Mutating a minibinder against ribosomal protein bS16

The target is the bacterial small ribosomal subunit protein bS16.

Target sequence: MATVAIRLKRMGTKKKPHNRIIVIDRQRARDGRAIEEVGYYDASKQPPLVKMDVERIRYWVSQGAACSPTVKTLFKRYVAAGAGTAPAA

Starting binder sequence: SEAEAMREMKARVRALLEESGMSIEEFAPLVMWMYADDDEEVRNDPEIRLAKRAVMELLEEDRRQ

The two are predicted to dock like this:
């Protein structure tokens, strides 16, 4: 079982939701303290805003971090954004 | 078409590499590791499979240069 995870942490309100993408130590995360923040996701934007610090995510994944299913979905979107001739703004 | 989708995926990856300063040698393992142990549905996702193939092709191209 991986001891480090990358997951979303919900922030904001019901009307203005947004998420941080955080790295946590699952054995030491009793207080919810993040080791590092590596991005954010704002679904209230059109199109939704996804920011990922891919260098830091690569580092933690190389160390065996487990990405949540939502993070994997966001990463797919982040890589595939601009699949047409013009990338999303 | 599948060829057009590959060209577009490669273009997006190249843009990410330029933006991040990452080499394809650093980025390709991230993609492969990110989706290494996914369940069958995610593992067989056409867009994920396309991304995996695109990064491996770009890595091969880089090694020839």
């Amino acid at each position: 079982m991986a001891t480090v995870a990358i997951r979303l942490k919900r922030m904001g309100t019901k009307k203005k939701p947004h998420n941080r993408i955080i790295v946590i130590d699952r054995q030491r995360a009793r207080d919810g303290r993040a080791i590092e923040e590596v991005g954010y996701y704002d679904a209230s934007k059109q199109p939704p805003l996804v920011k990922m610090d891919v260098e830091r995510i690569r580092y933690w994944v190389s160390q065996g971090a487990a990405c949540s299913p939502t993070v994997k979905t966001l990463f797919k979107r982040y890589v595939a954004a601009g699949a047409g001739t013009a990338p999303a703004a | 078409s599948e060829a057009e989708a590959m060209r577009e995926m490669k273009a997006r990856v190249r843009a990410l590499l330029e933006e991040s300063g990452m080499s394809i040698e650093e980025f390709a393992p991230l993609v492969m590791w990110m989706y290494a142990d996914d369940d069958e549905e995610v593992r067989n996702d056409p867009e994920i499979r396309l991304a995996k193939r695109a990064v491996m092709e770009l890595l091969e191209e880089d090694r020839r240069q």

All structures and effects on binding here are computational predictions, not measurements.

1. What does p.Leu16Phe do to the starting design, our first reference? Leu16, in the binder's first helix, rests against the target's Tyr78 and Val79. Predicted affinity is much lower, and the reference stays. The variant cannot be placed reliably on the target, possibly because a rigid ring fits poorly where the branched leucine sat.

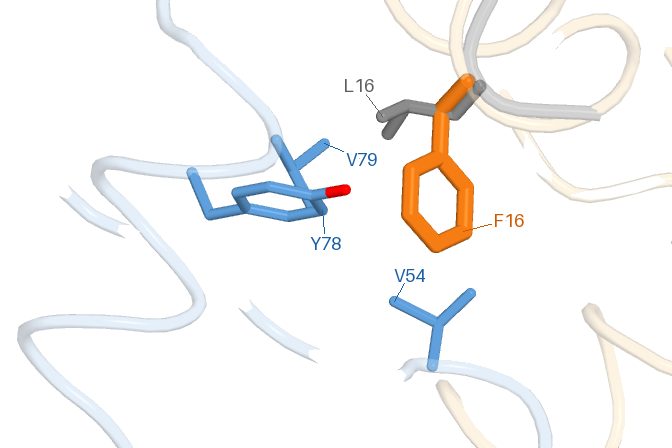
The p.Leu16Phe variant laid onto the reference pose, with the old side chain gray, the new one orange, and target Val54, Tyr78 and Val79 blue. Only one of the repeated predictions is pictured each time, with dashes for its possible hydrogen bonds; a bond that most other predictions lack is treated as absent in the text.

2. How does p.Glu26Ala fare in the binder's second helix? Glu26 lies against target Arg58, close to the negative charge of target Glu55. The modelled interface improves, making this the new reference. Ala26 hydrogen-bonds to Arg58 through its backbone, and the gain probably comes from removing the repulsion between two carboxylates.

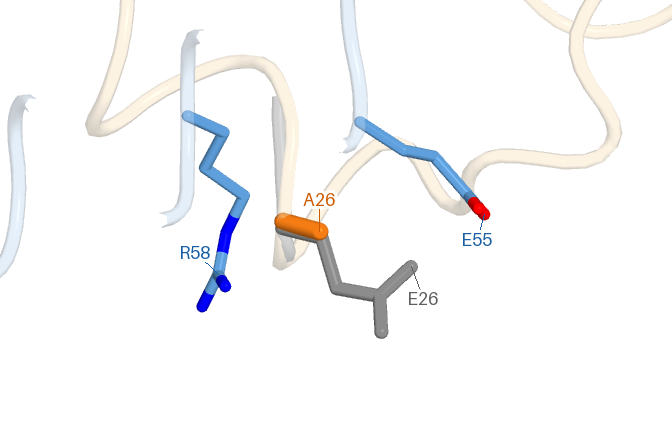
The p.Glu26Ala site beside target Glu55 and Arg58.

3. What comes of enlarging the neighbouring ring with p.Phe27Trp? Binder Phe27 contacts target Phe75. The variant is expected to be a weaker binder and is dropped. Trp27 meets target Val54 and Val79 instead, while binder Tyr35 loses its hydrogen bond to the backbone of target Lys72. The larger ring seems to disturb how the helix sits.

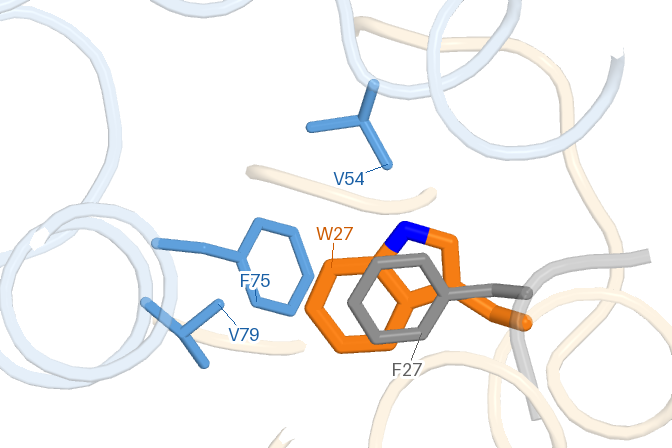
The p.Phe27Trp site with target Val54, Phe75 and Val79.

4. What if p.Ala26Trp, p.Phe27Trp and p.Tyr35Gly come together? Binder Ala26 bonds to target Arg58, and binder Phe27 touches target Phe75. Tyr35, in the binder loop after the second helix, contacts target Lys72 and Phe75 and hydrogen-bonds to the target backbone at Lys72 and Lys76. Predicted affinity is lower, so none is kept. Trp26 retains the backbone bond and leans on Arg58, Trp27 again meets target Val54 and Val79, and Gly35 makes no lasting contact. The pose also shifts. Losing the tyrosine ring may contribute, but the effects cannot be separated.

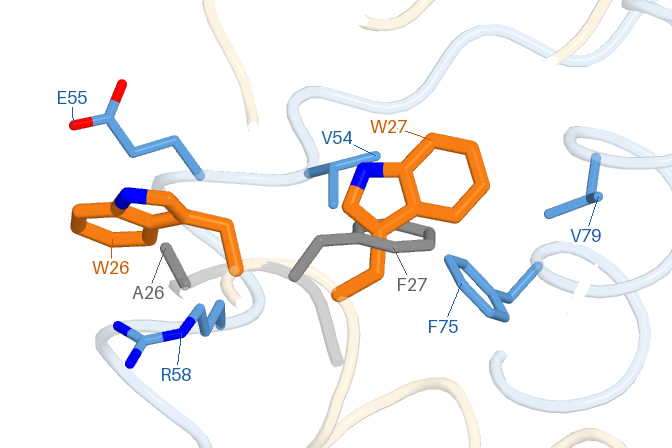
The p.Ala26Trp and p.Phe27Trp sites with target Val54, Glu55, Arg58, Phe75 and Val79.

5. What does p.Ala26Trp do alone? Binder Ala26 reaches target Arg58 only through its backbone. The modelled interface deteriorates sharply, and alanine stays. No dependable binding pose emerges. Crowding is conceivable, but the same tryptophan is accommodated in the shifted pose of step 4, so its cost appears to depend on the residues around it.

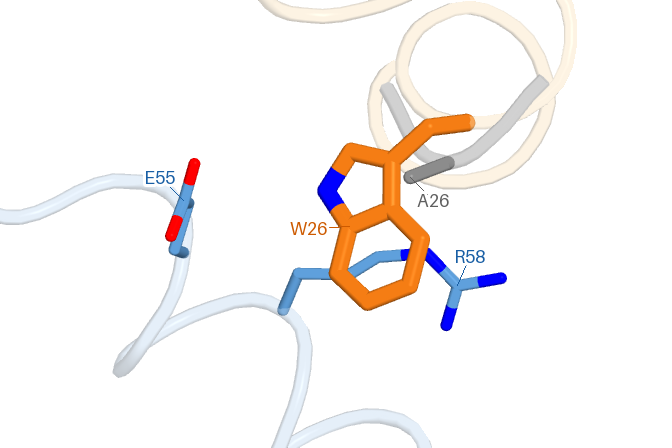
The p.Ala26Trp site beside target Glu55 and Arg58.

6. How does the binder respond to p.Leu16Ala? This shortens the side chain that touches target Tyr78 and Val79. The result is expected to be a far weaker binder and is set aside. Its placement on the target is uncertain. With both phenylalanine and alanine faring badly, this spot probably needs a hydrophobic group of about leucine's size and shape.

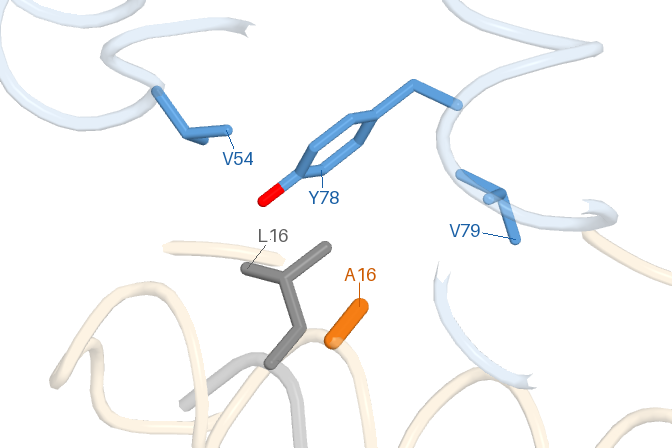
The p.Leu16Ala site with target Val54, Tyr78 and Val79.

7. What is the effect of p.Arg12Ile, a turn earlier in the first helix? In the reference, binder Arg12 lies along target Ala80 and Ala81 and hydrogen-bonds to the backbone of Ala80. Predicted affinity falls steeply, so arginine remains. There is no trustworthy pose to inspect, but a short, branched hydrocarbon cannot supply that hydrogen bond, which may be part of the cost.

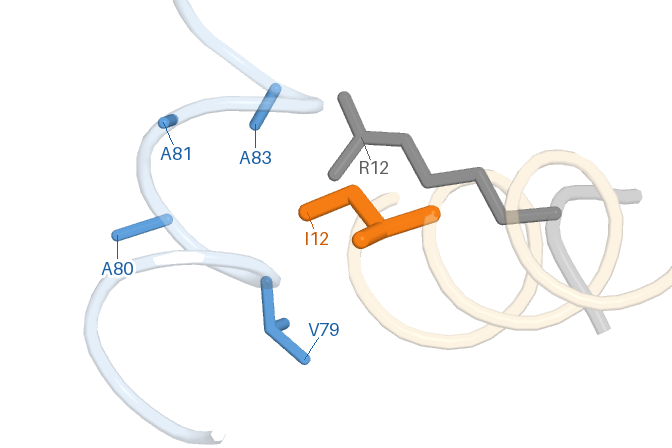
The p.Arg12Ile site with target Val79, Ala80, Ala81 and Ala83.

8. What about p.Arg12Met? A long, flexible, uncharged chain replaces the arginine that meets target Ala80 and Ala81. Predicted affinity is again far lower than for the reference, which stands. This variant also finds no convincing placement, suggesting that length and flexibility do not substitute for a polar end group.

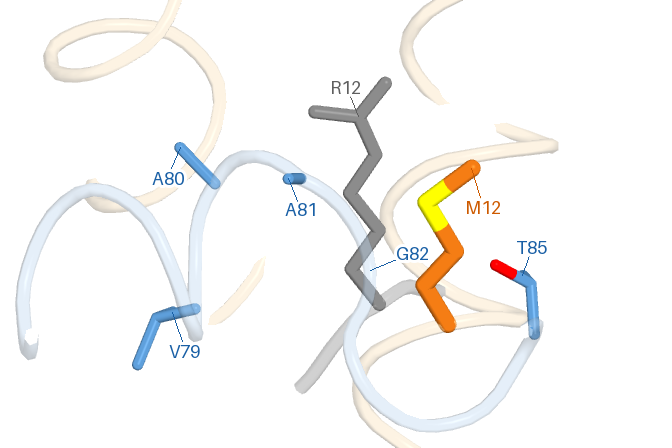
The p.Arg12Met site with target Val79, Ala80, Ala81, Gly82 and Thr85.

9. What happens with p.Leu30Asn, p.Met34Glu and p.Tyr35Ile combined? All three original binder residues touch target Phe75. Leu30 also meets target Arg58 and Val61, Met34 meets target Cys67 and Lys72, and Tyr35 bonds to the target backbone at Lys72 and Lys76. The modelled interface deteriorates severely, and the set is discarded. No reliable pose remains. Putting an amide and a charge against a largely hydrophobic patch is a likely cause, since both must shed water, though no single mutation can be blamed.

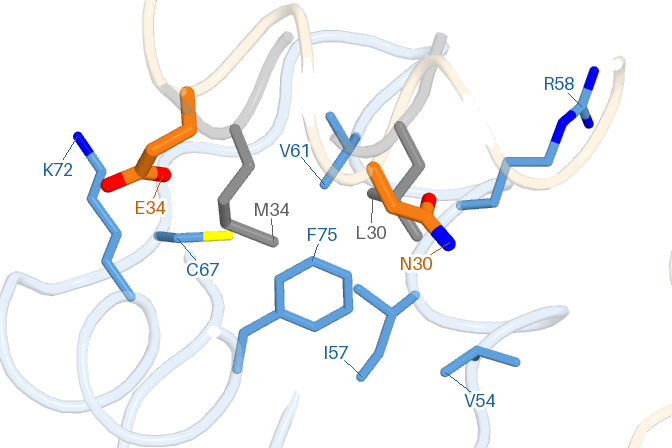
The p.Leu30Asn and p.Met34Glu sites, laid onto the reference pose, with target Val54, Ile57, Arg58, Val61, Cys67, Lys72 and Phe75.

10. What does p.Pro29Ser change? Pro29 sits in the binder's second helix and has no consistent contact with the target. Predicted affinity is higher, and the variant becomes the reference. Ser29 forms a hydrogen bond to target Arg58. That bond may explain the gain, and the helix may also benefit from regaining the backbone NH that proline lacks.

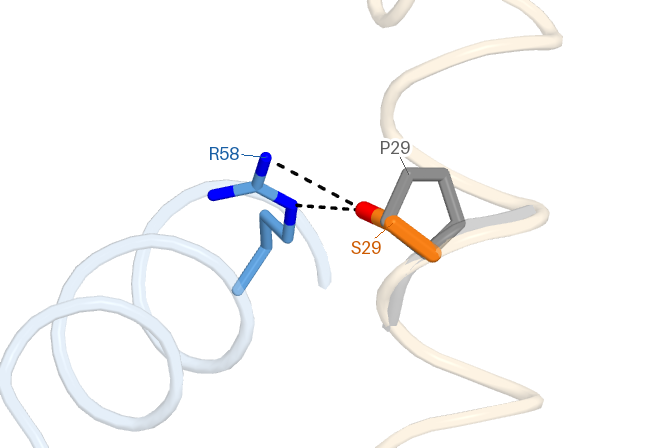
The p.Pro29Ser site beside target Arg58.

11. What follows from removing a hydroxyl with p.Tyr35Phe? Binder Tyr35 sits against target Lys72 and Phe75, with hydrogen bonds to the target backbone at Lys72 and Lys76. The variant is expected to be a stronger binder and is carried forward. Phe35 gives up those bonds and settles against target Phe75 and Lys76. Nearby contacts rearrange: binder Leu30 gains target Ile57, binder Trp33 gains target Cys67, and binder Phe27 trades target Phe75 for Val79. Better nonpolar packing plausibly outweighs the lost bonds.

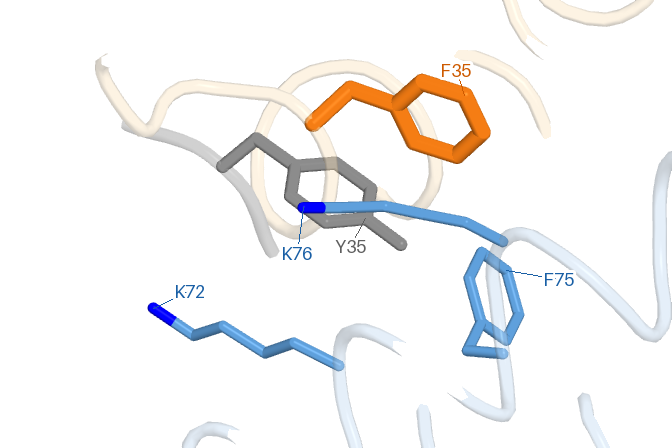
The p.Tyr35Phe site with target Lys72, Phe75 and Lys76.

12. How do p.Glu19Leu, p.Leu30Ala and p.Ala51Trp act together? Glu19, in the binder's first helix, has no regular partner on the target. Binder Leu30 nestles among target Ile57, Arg58, Val61 and Phe75, and Ala51, in the binder's fourth helix, touches target Ala80. Predicted affinity is much lower, leaving the reference unchanged. The complex is too uncertain to read contacts from. A cavity at position 30 or crowding at 51 could be responsible, and a role for 19 cannot be excluded.

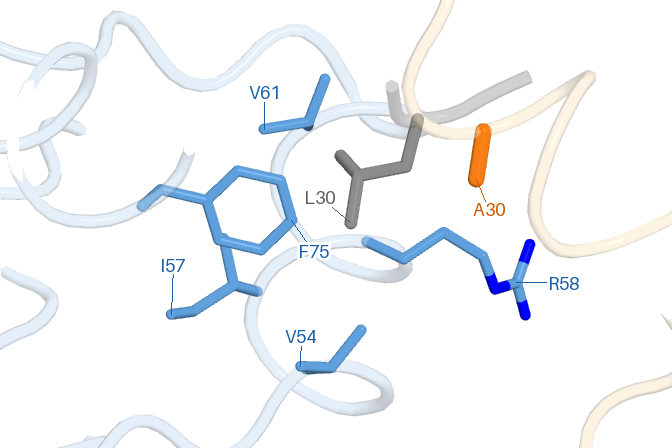
The p.Leu30Ala site with target Val54, Ile57, Arg58, Val61 and Phe75.

13. Where do p.Trp33Tyr, p.Glu47Pro and p.Ile48Leu lead? Trp33, in the binder's second helix, contacts target Val61, Cys67 and Lys72. In the binder's fourth helix, Glu47 only grazes target Ala80, and Ile48 rests on target Lys76. The modelled interface improves, and all three enter the reference. Tyr33 keeps the tryptophan's partners and adds a hydrogen bond to the Cys67 backbone, while Pro47 and Leu48 touch what their predecessors did. Binder Phe27 regains target Phe75 and binder Phe35 reaches target Val79, although binder Asp37 loses a salt bridge to Lys72. The tyrosine's bond is an attractive explanation, but no variant isolates it.

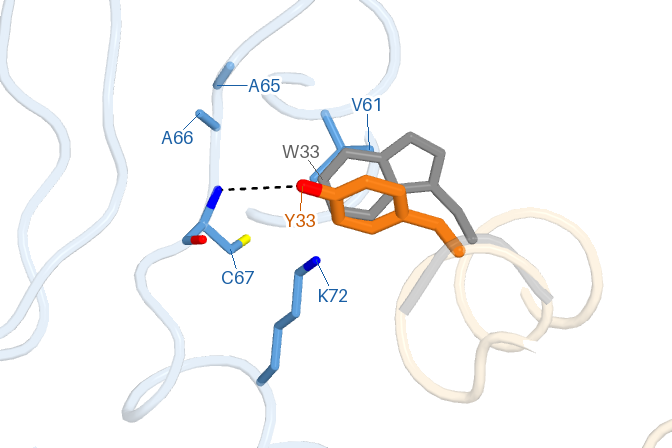
The p.Trp33Tyr site with target Val61, Ala65, Ala66, Cys67 and Lys72.

14. What do p.Tyr33Phe, p.Met34Ser and p.Pro47His do as a group? Binder Tyr33 touches target Val61, Cys67 and Lys72 and bonds to the Cys67 backbone. Binder Met34 spans target Cys67, Lys72 and Phe75, and binder Pro47 brushes target Ala80. This is expected to be a weaker binder, so the reference holds. Phe33 loses Cys67 altogether and Ser34 retains only Phe75, while His47 bonds to the Ala80 backbone and touches target Ala83. The losses around Cys67 probably outweigh the histidine's new contacts.

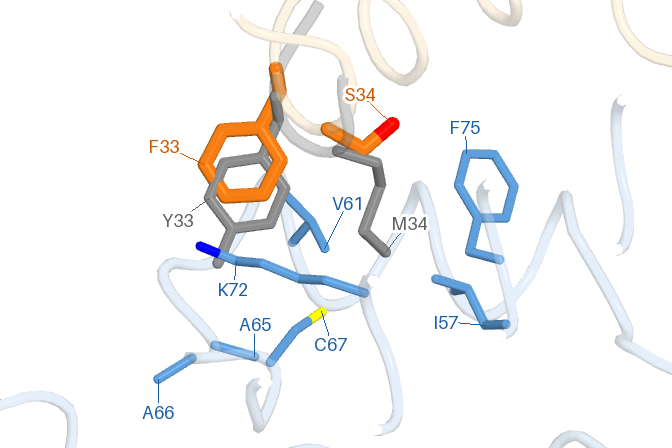
The p.Tyr33Phe and p.Met34Ser sites with target residues including Val61, Cys67, Lys72 and Phe75.

15. What does the charge reversal p.Glu8Lys do? Glu8, in the binder's first helix, makes no persistent target contact. Predicted affinity is essentially unchanged, and the mutation is not adopted. Lys8 finds no stable partner either, which is presumably why the charge matters little.

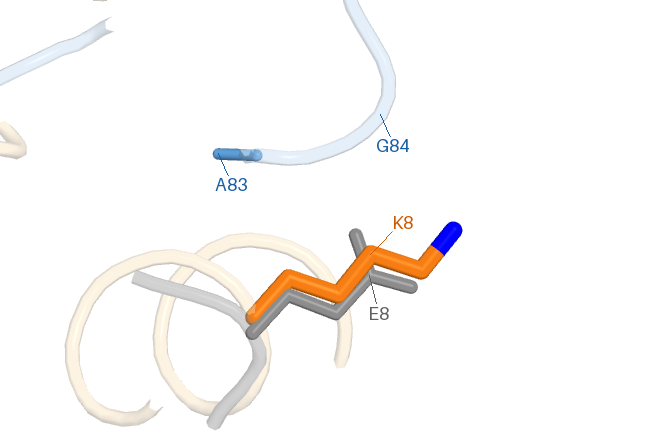
The p.Glu8Lys site with target Ala83 and Gly84.

16. What does the charge reversal p.Arg12Glu do? In the current reference, binder Arg12 hydrogen-bonds to the backbone of target Tyr78. The modelled interface deteriorates, and arginine is retained. Glu12 lies against target Gly82 and Ala83 instead. Binder Leu16 and Phe35 both lose target Val79, and binder Ser29 loses its bond to target Arg58. Like isoleucine and methionine, a charged glutamate side chain cannot donate a hydrogen bond, so all three results suggest that arginine helps by holding on to the target's backbone.

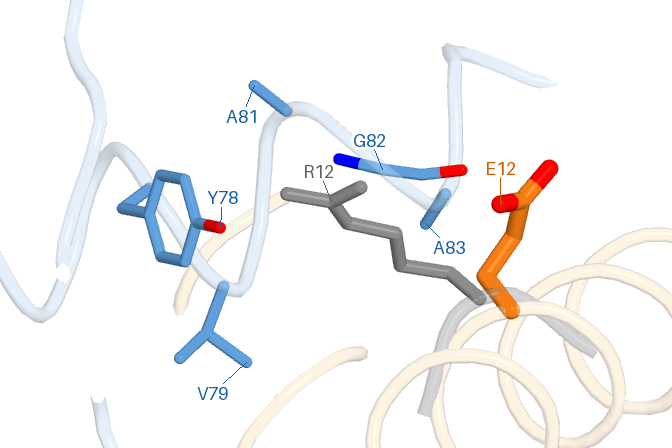
The p.Arg12Glu site with target Tyr78, Val79, Ala81, Gly82 and Ala83.

The best design overall is the reference from step 13, with a predicted affinity far higher than that of the start. It carries p.Glu26Ala, p.Pro29Ser, p.Trp33Tyr, p.Tyr35Phe, p.Glu47Pro and p.Ile48Leu.

Final binder sequence: SEAEAMREMKARVRALLEESGMSIEAFASLVMYMFADDDEEVRNDPPLRLAKRAVMELLEEDRRQ

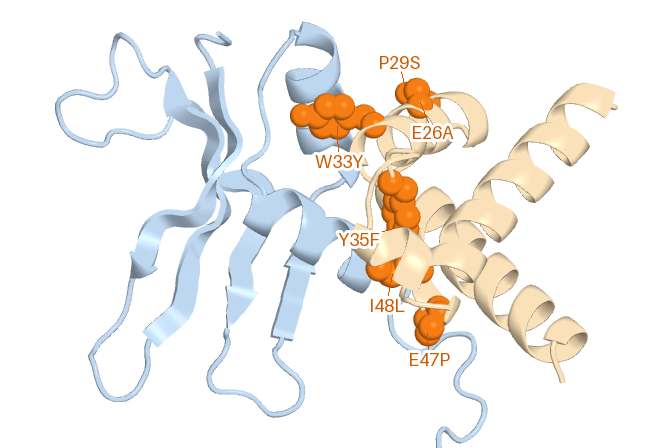
The final complex, with the target pale blue, the binder pale orange, and side chains that differ from the start as orange spheres.

Against bS16, the predictions favor a well-fitted hydrophobic face covering target Val54, Ile57, Val61, Phe75, Tyr78 and Val79. The binder supplies it with Leu16, Met22, Phe27, Leu30, Val31, Met34 and Phe35. Single mutations support leucine at 16, phenylalanine over tryptophan at 27, and phenylalanine over tyrosine at 35. The case for Leu30 and Met34 rests on their contacts and on combined mutations, while Met22 and Val31 are untested.

Around that face, the predictions favor hydrogen-bond partners: binder Arg12 for the target backbone near Tyr78, binder Ser29 for target Arg58 and, less certainly, binder Tyr33 for the backbone of target Cys67. Binder position 26, near target Glu55, does best small and neutral. The final model also shows salt bridges from binder Glu19 to target Lys51, binder Asp39 to target Lys76, and binder Glu41 to target Lys76 and Arg77, though none is tested alone.

In the binder, the predictions argue against resizing Leu16, replacing Arg12 with a nonpolar or acidic residue, placing an acid at 26 or a proline at 29, and putting tryptophan at 26 or 27. More tentatively, they also disfavor small or polar side chains at 30 and 34.